A lysine flanked by glycines sits in a loop of the target, the KH type-2 domain of the GTPase Era from Caulobacter vibrioides. That loop, with the helices and strands nearby, forms the site for a designed nanobody. Every structure and every effect on binding described here is computed, not measured.

Target sequence: VHEELPYAATVETTAFEERKDGSVRIEQTILVEREGQRVIVIGKGGQTLKWIGQASREELCDILDRKVHLFLHVKVKE

Starting nanobody: QLQLVETGGGLVKPGGSLRLSCVVSGFSISNYAMAWVRQAPGKELEWVSTIDGSRGTTYYEDSVRGRFTISTDNAKNTLYLQMSSLKPEDTAVYYCARIPERIRVMDGELDPWGQGTQVTVSS

The predicted pose of the binder on its target:
């Protein structure tokens, strides 16, 4: 996962909510230092961000042993 | 049915100007950050400029600041890049892209870019 991110990127969990059906809604924010790094994280056609998200969701499902609805933001630090 | 179509590329001499257009369908550009990115042959993608559709705030990569202007026409749902003082190093395929604010990972839906328009700056 770290190999797909710009060297200055950090990841924060910004929401964690249990849903009535037992699944979990998780929001994570990838923070980059500059707007150009945001484009790199997203990648052509969104493919890089999709790969990062899928890997993260799979890891979270394994850790939590629950269905995970993962949402990602990519934002520039200021 | 999201579609972004870039036009306006071509061959131009150093010091020349071009205006790129990106006609968008399937969503309103006024609701999103939109960007121009470029890729020269054999090079990595390079971000050029971003406009925040809701505020109109613009951002530029250092090497194009003062030469390129990003803008929108919301009535036509069209993104523009006015390029002036063009240099050979600006030669690239230029893509317009929507910058996703938030993606739902399970949906698998890609946030498409256009097919690109070639800009060649050469004597």
């Amino acid at each position: 996962v770290h190999e797909e991110l710009p060297y200055a990127a950090t990841v924060e969990t910004t929401a964690f909510e249990e849903r009535k059906d037992g699944s979990v809604r998780i929001e994570q924010t990838i923070l980059v230092e500059r707007e150009g790094q945001r484009v790199i994280v997203i990648g052509k056609g969104g493919q890089t961000l999709k790969w990062i998200g899928q890997a993260s969701r799979e890891e979270l499902c394994d850790i939590l042993d629950r269905k995970v609805h993962l949402f990602l933001h990519v934002k520039v630090k200021e | 049915q999201l579609q972004l179509v870039e036009t306006g590329g071509g061959l131009v001499k150093p010091g020349g100007s071009l205006r790129l257009s990106c006609v968008v369908s399937g969503f309103s550009i006024s609701n999103y950050a939109m960007a121009w990115v470029r890729q020269a042959p054999g090079k990595e993608l390079e971000w050029v400029s971003t406009i925040d559709g809701s505020r109109g705030t613009t951002y530029y990569e250092d090497s194009v600041r003062g030469r390129f202007t990003i803008s929108t026409d919301n009535a036509k749902n069209t993104l523009y890049l006015q390029m002036s003082s063009l240099k050979p190093e600006d030669t690239a395929v230029y893509y317009c892209a929507r910058i996703p604010e938030r993606i739902r990972v399970m949906d698998g839906e890609l946030d498409p870019w256009g097919q690109g328009t070639q800009v060649t700056v050469s004597s």

Residues are numbered sequentially along each chain, not by an antibody scheme. In the starting model, the binder's CDR3 runs beside a target strand and pairs with the backbone of L70 and L72, while its framework meets target E35, G36, V39 and the loop around K44. Each candidate mutates the binder and is compared with the parent sequence, meaning the best design so far.

What does A33M+T50Y+G108D+L110I do, given that binder T50 hydrogen-bonds to target E35 and the other three only graze the target? It is expected to reduce affinity, and the parent sequence stays. No reliable pose emerges, so the contacts cannot show which mutation is responsible.

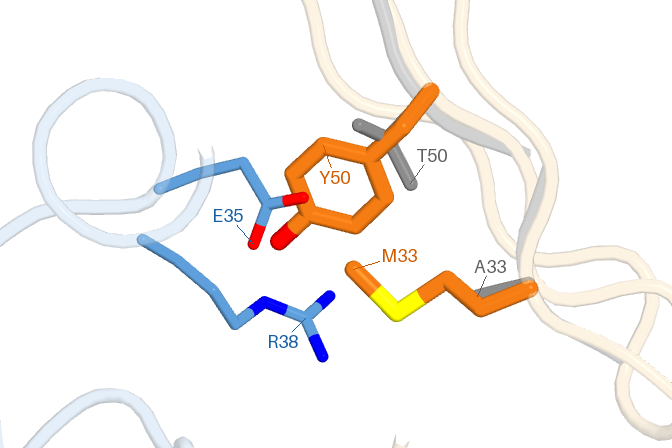
T50Y and A33M are laid onto the parent's pose near target E35 and R38, with old side chains gray, new ones orange and target residues blue. Each close-up shows one of several predicted models, with close polar atoms joined by dashes; the description keeps to bonds found in a majority of the models.

How does G108Y fare, replacing a CDR3 glycine that only brushes target K50? It is expected to enhance affinity greatly and is carried forward. The tyrosine rests against target G46 and K50, binder L110 settles against target G45 and K50, and binder D111 gains a backbone hydrogen bond with target G45. The ring probably fills space that glycine left empty, helping its neighbors seat on the target loop.

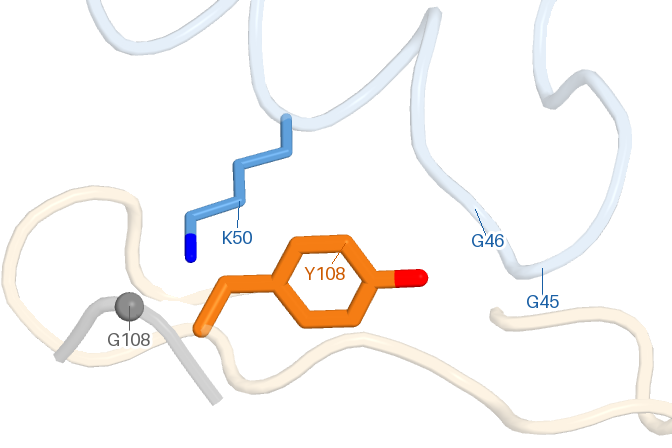
G108Y is shown with target G45, G46 and K50.

What follows from I99T+I103R+R104L+L110Y? In the parent, binder I99 touches target R38 and I42, I103 meets target L49 and L72, R104 meets target H69 and F71, and L110 lies along target G45 to Q47 and K50. A large reduction in affinity is expected, and the candidate cannot be placed reliably. Putting polar side chains at two hydrophobic contacts is a plausible cause, though no mutation is isolated.

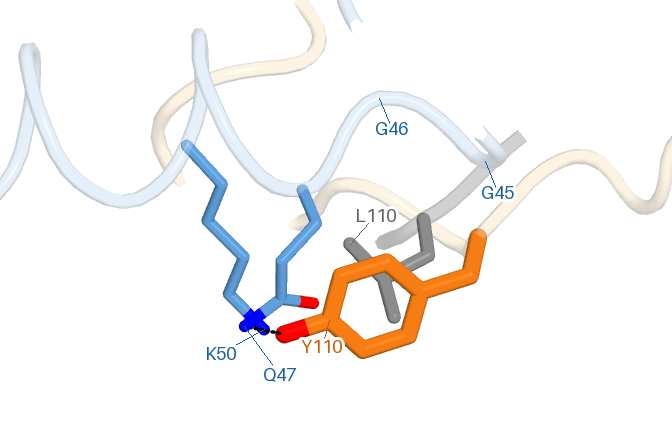
L110Y is shown with target G45, G46, Q47 and K50.

What about P100M+V105W+M106Y+L110H? Besides L110, this changes binder P100, which touches target I42; M106, against target R57 and K67; and V105, between the target's helix (G53, Q54, R57) and strand (L70, L72). It is expected to reduce affinity sharply, and no dependable pose is found. Tryptophan may be too large for the valine's niche, but the other mutations could contribute.

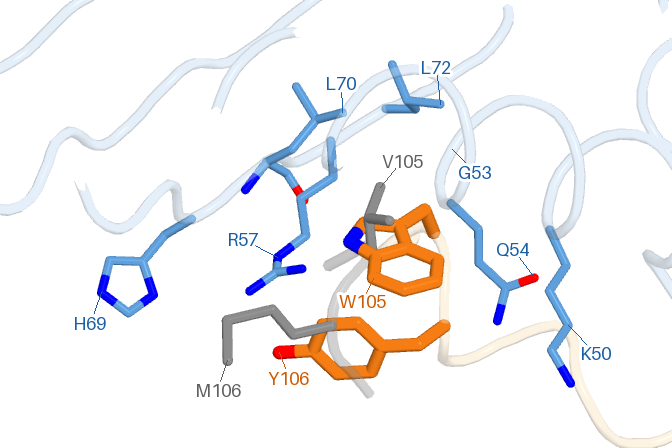
V105W and M106Y are shown with target residues including G53, Q54, R57 and L70.

Does I99L matter, shifting a methyl branch beside target R38 and I42? It is expected to enhance affinity and joins the parent sequence. Leucine keeps both contacts and adds target V39, while the backbone of binder P100 gains a hydrogen bond to target R38. Since both side chains are hydrophobic and equal in size, shape is the likely reason.

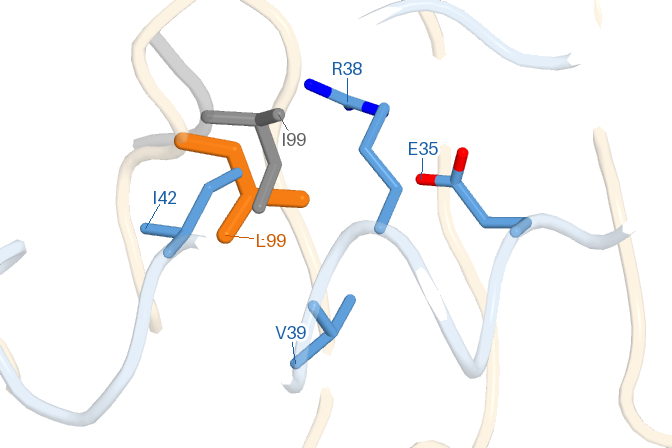
I99L is shown with target E35, R38, V39 and I42.

What happens with E109G, at a CDR3 position that has no lasting contact with the target? The mutation is expected to reduce affinity greatly, leaving no trustworthy pose. Direct contacts do not explain this. Glycine's flexibility might unsettle the flanking binder residues, Y108 and L110.

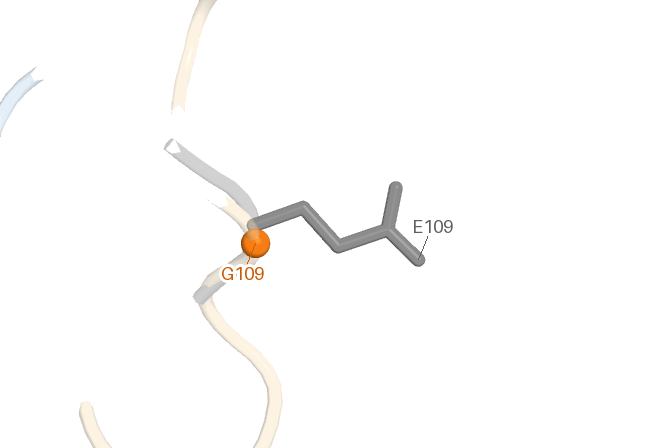
E109G is shown with no target residue close enough to draw.

What comes of M106D, where the methionine leans on target R57 and K67? Affinity is expected to stay about the same, so the parent keeps methionine. Aspartate forms a salt bridge with target R57 but gives up K67. The new charge pair perhaps only repays the lost packing.

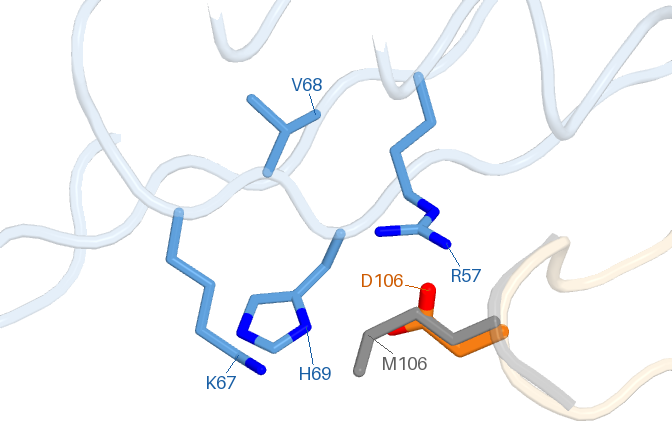
M106D is shown with target R57, K67, V68 and H69.

How does T50R do in CDR2, where the threonine hydrogen-bonds to target E35? A steep reduction in affinity is expected. Arginine makes a salt bridge with target E35, but also brings its positive charge close to target R38. Repulsion and added bulk probably outweigh the bridge, a reminder to look at a charged partner's neighbors.

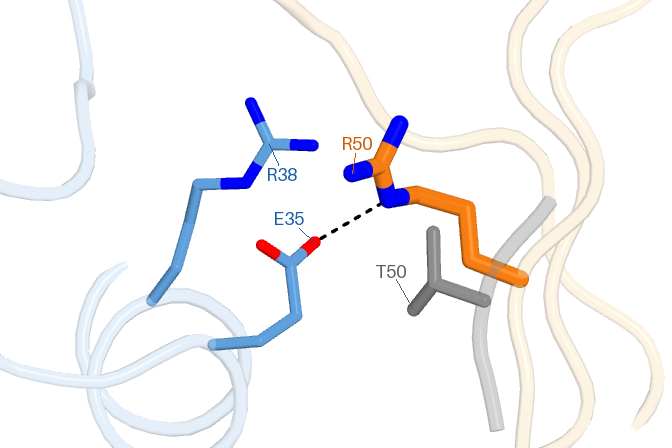
T50R is shown with target E35 and R38.

What does the charge reversal R102E bring? The binder's arginine lies over target F71 and H73, near target R25, and forms a salt bridge with target E27. The swap is expected to reduce affinity. Glutamate retains both ring contacts and hydrogen-bonds to H73, but now faces E27 with a like charge. Pairing with E27 seems to matter more than relieving repulsion from R25.

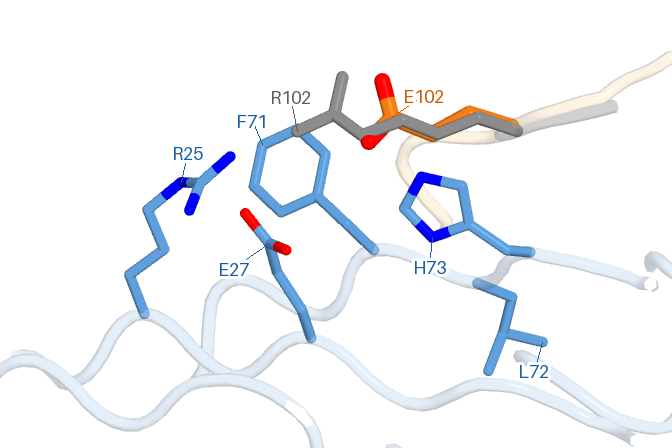
R102E is shown with target R25, E27, F71, L72 and H73.

How does L99G+R102G+Y108W+L110M compare? Binder L99 touches target R38, V39 and I42, R102 pairs with target E27, and Y108 and L110 cover the target loop and K50. The candidate is expected to reduce affinity severely and has no reliable pose. The glycines remove contacting side chains and may loosen CDR3, though their effect cannot be separated from the rest.

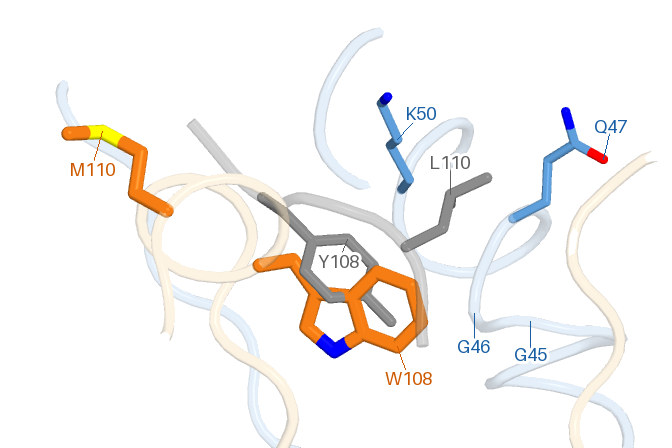
Y108W and L110M are shown with target G45, G46, Q47 and K50.

And R102Y+V105P+Y108T+L110K, which changes three of those positions plus the valine whose backbone pairs with target L70? This too is expected to reduce affinity greatly, with the binder's placement left uncertain. Proline lacks the amide hydrogen used in strand pairing, and lysine at binder position 110 could repel target K50, but neither explanation is tested alone.

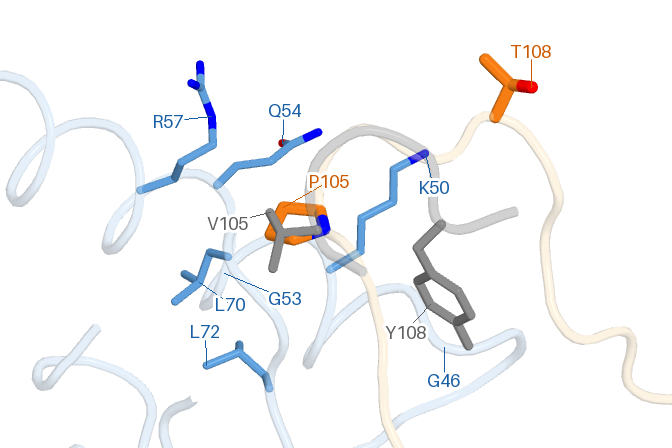
V105P and Y108T are shown with target residues including G46, K50, R57 and L70.

What is the effect of S28T+A33Y+R104N+M106D? In CDR1, S28 has no stable contact and A33 skims target R38. In CDR3, R104 hydrogen-bonds to target H69 and touches F71, while M106 meets target R57 and K67. The candidate is expected to enhance affinity, and all four mutations enter the parent sequence.

Binder Y33 now lies against target R38, N104 keeps target F71, and D106 bridges to target R57 while hydrogen-bonding to H69. Binder T28 still makes no lasting contact. Elsewhere, binder Y59 reaches target E35 and Y108 hydrogen-bonds to the backbone of target G45, though some packing against target L72 and G43 is lost. Because M106D alone was neutral, the gain probably needs at least one of its companions.

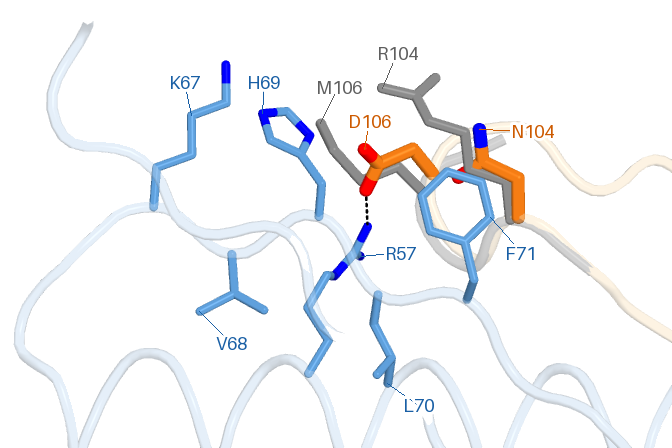
M106D and R104N are shown with target residues including R57, H69 and F71.

What does Y59D change, when this CDR2 tyrosine rests against target E35? Affinity is expected to be essentially unchanged, and tyrosine stays. Aspartate scarcely reaches E35 and binder Y33 loses target R38, but the framework gains contacts with target V39, G43 and K44. These shifts may cancel out.

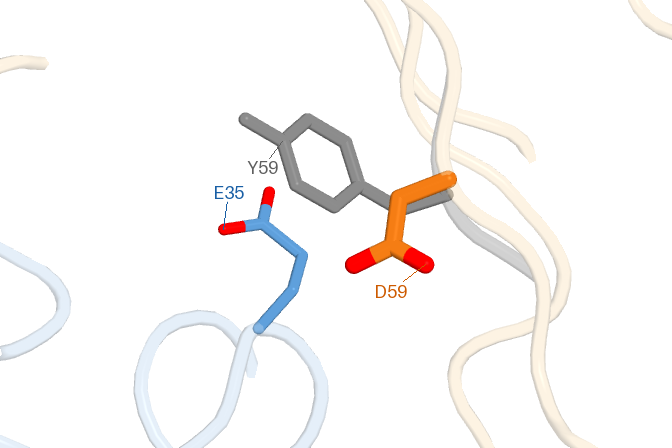
Y59D is shown with target E35.

How does N104W fare, where the asparagine sits against target F71? It is expected to reduce affinity. Tryptophan also touches F71, but binder D106 loses its hydrogen bond to target H69, Y108 loses its bond to target G45, and V105 trades target R57 for L72. The broad ring may nudge CDR3 out of position without finding a new partner.

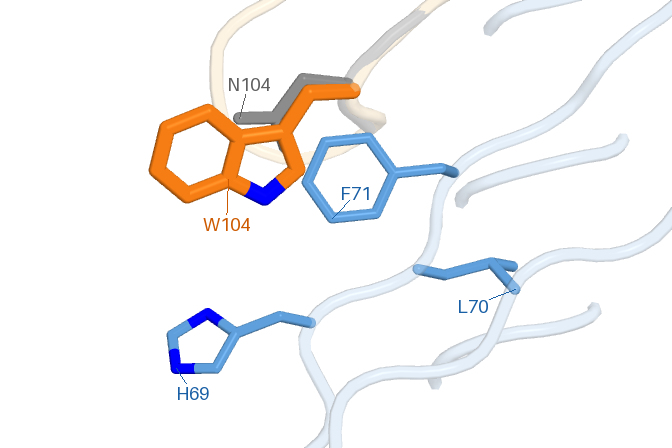
N104W is shown with target H69, L70 and F71.

What results from I103Y, where isoleucine touches target L49 and pairs with the backbone of target L72? A large reduction in affinity is expected. Tyrosine preserves both interactions and reaches target K50, yet binder Y33 and P100 lose target R38, and Y59 loses target E35. The larger, more polar side chain probably fits poorly here and shifts the binder.

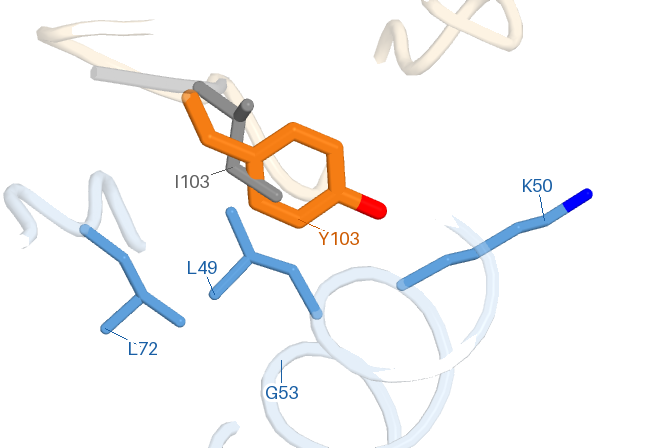
I103Y is shown with target L49, K50, G53 and L72.

What if that mutation comes within T50H+I103Y+V105L+L110E? Binder T50 hydrogen-bonds to target E35, V105 contacts target G53, Q54, R57 and L70, and L110 touches target G45, Q47 and K50. The combination is expected to reduce affinity greatly. Histidine loses the hydrogen bond, leucine gains target L72 but loses Q54 and R57, and glutamate makes only glancing contact. Backbone pairing with target L70 and L72 survives, suggesting that it cannot make up for poorer side-chain fit.

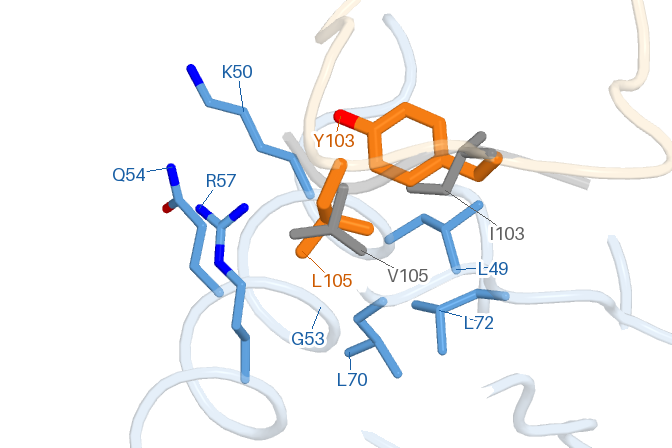
V105L and I103Y are shown with target residues including L49, G53, L70 and L72.

Where does L99I+N104D+D106E+Y108G lead? In this parent, binder L99 touches target I42, N104 touches target F71, D106 engages target R57 and H69, and Y108 meets target G45, G46 and K50. The candidate is expected to reduce affinity sharply. Aspartate keeps F71, but glutamate holds H69 without the R57 salt bridge, and isoleucine and glycine only graze the target. Undoing two earlier gains probably explains part of the loss.

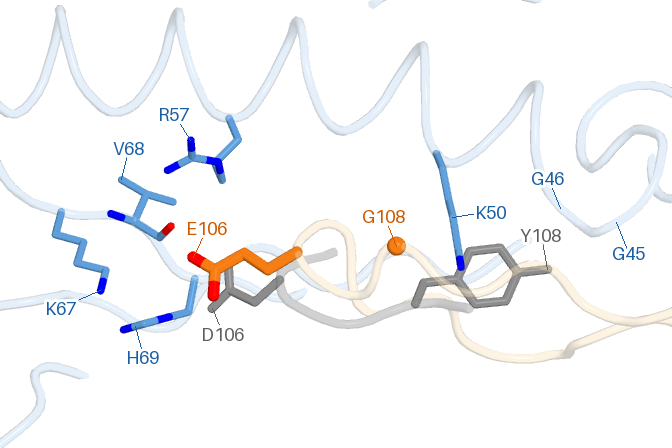
D106E and Y108G are shown with target residues including G46, K50, R57 and H69.

The best design overall carries S28T+A33Y+I99L+R104N+M106D+G108Y. Together these are expected to enhance affinity greatly over the start, and the interface is predicted with confidence.

Final nanobody: QLQLVETGGGLVKPGGSLRLSCVVSGFTISNYYMAWVRQAPGKELEWVSTIDGSRGTTYYEDSVRGRFTISTDNAKNTLYLQMSSLKPEDTAVYYCARLPERINVDDYELDPWGQGTQVTVSS

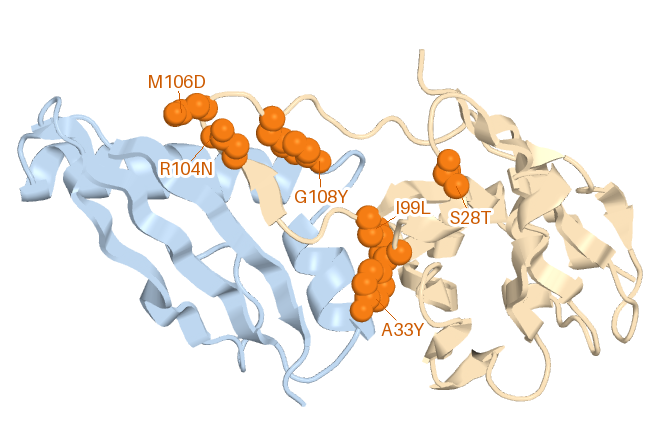
The whole final complex shows the target in pale blue and the binder in pale orange, with side chains that differ from the start as orange spheres.

The predictions favor a CDR3 that pairs its backbone with the target strand, through binder positions 101, 103 and 105, and also covers the glycine-rich loop. The clearest side-chain preferences are tyrosine at 108 against target G46 and K50, leucine at 99 beside target I42, isoleucine over tyrosine at 103 against target L49, and arginine over glutamate at 102 near target E27. A small hydrogen-bonding threonine at binder position 50 suits target E35, while framework W47 covers target V39, and framework L45 and W113 meet target K44.

Support for binder Y33, D106, compact V105 and hydrophobic L110 comes from combined mutations and is less certain. The predictions disfavor large rings at binder positions 103 and 104, arginine at 50 near target R38, an acid at 102, and glycine at 109, even though that position makes no steady contact of its own.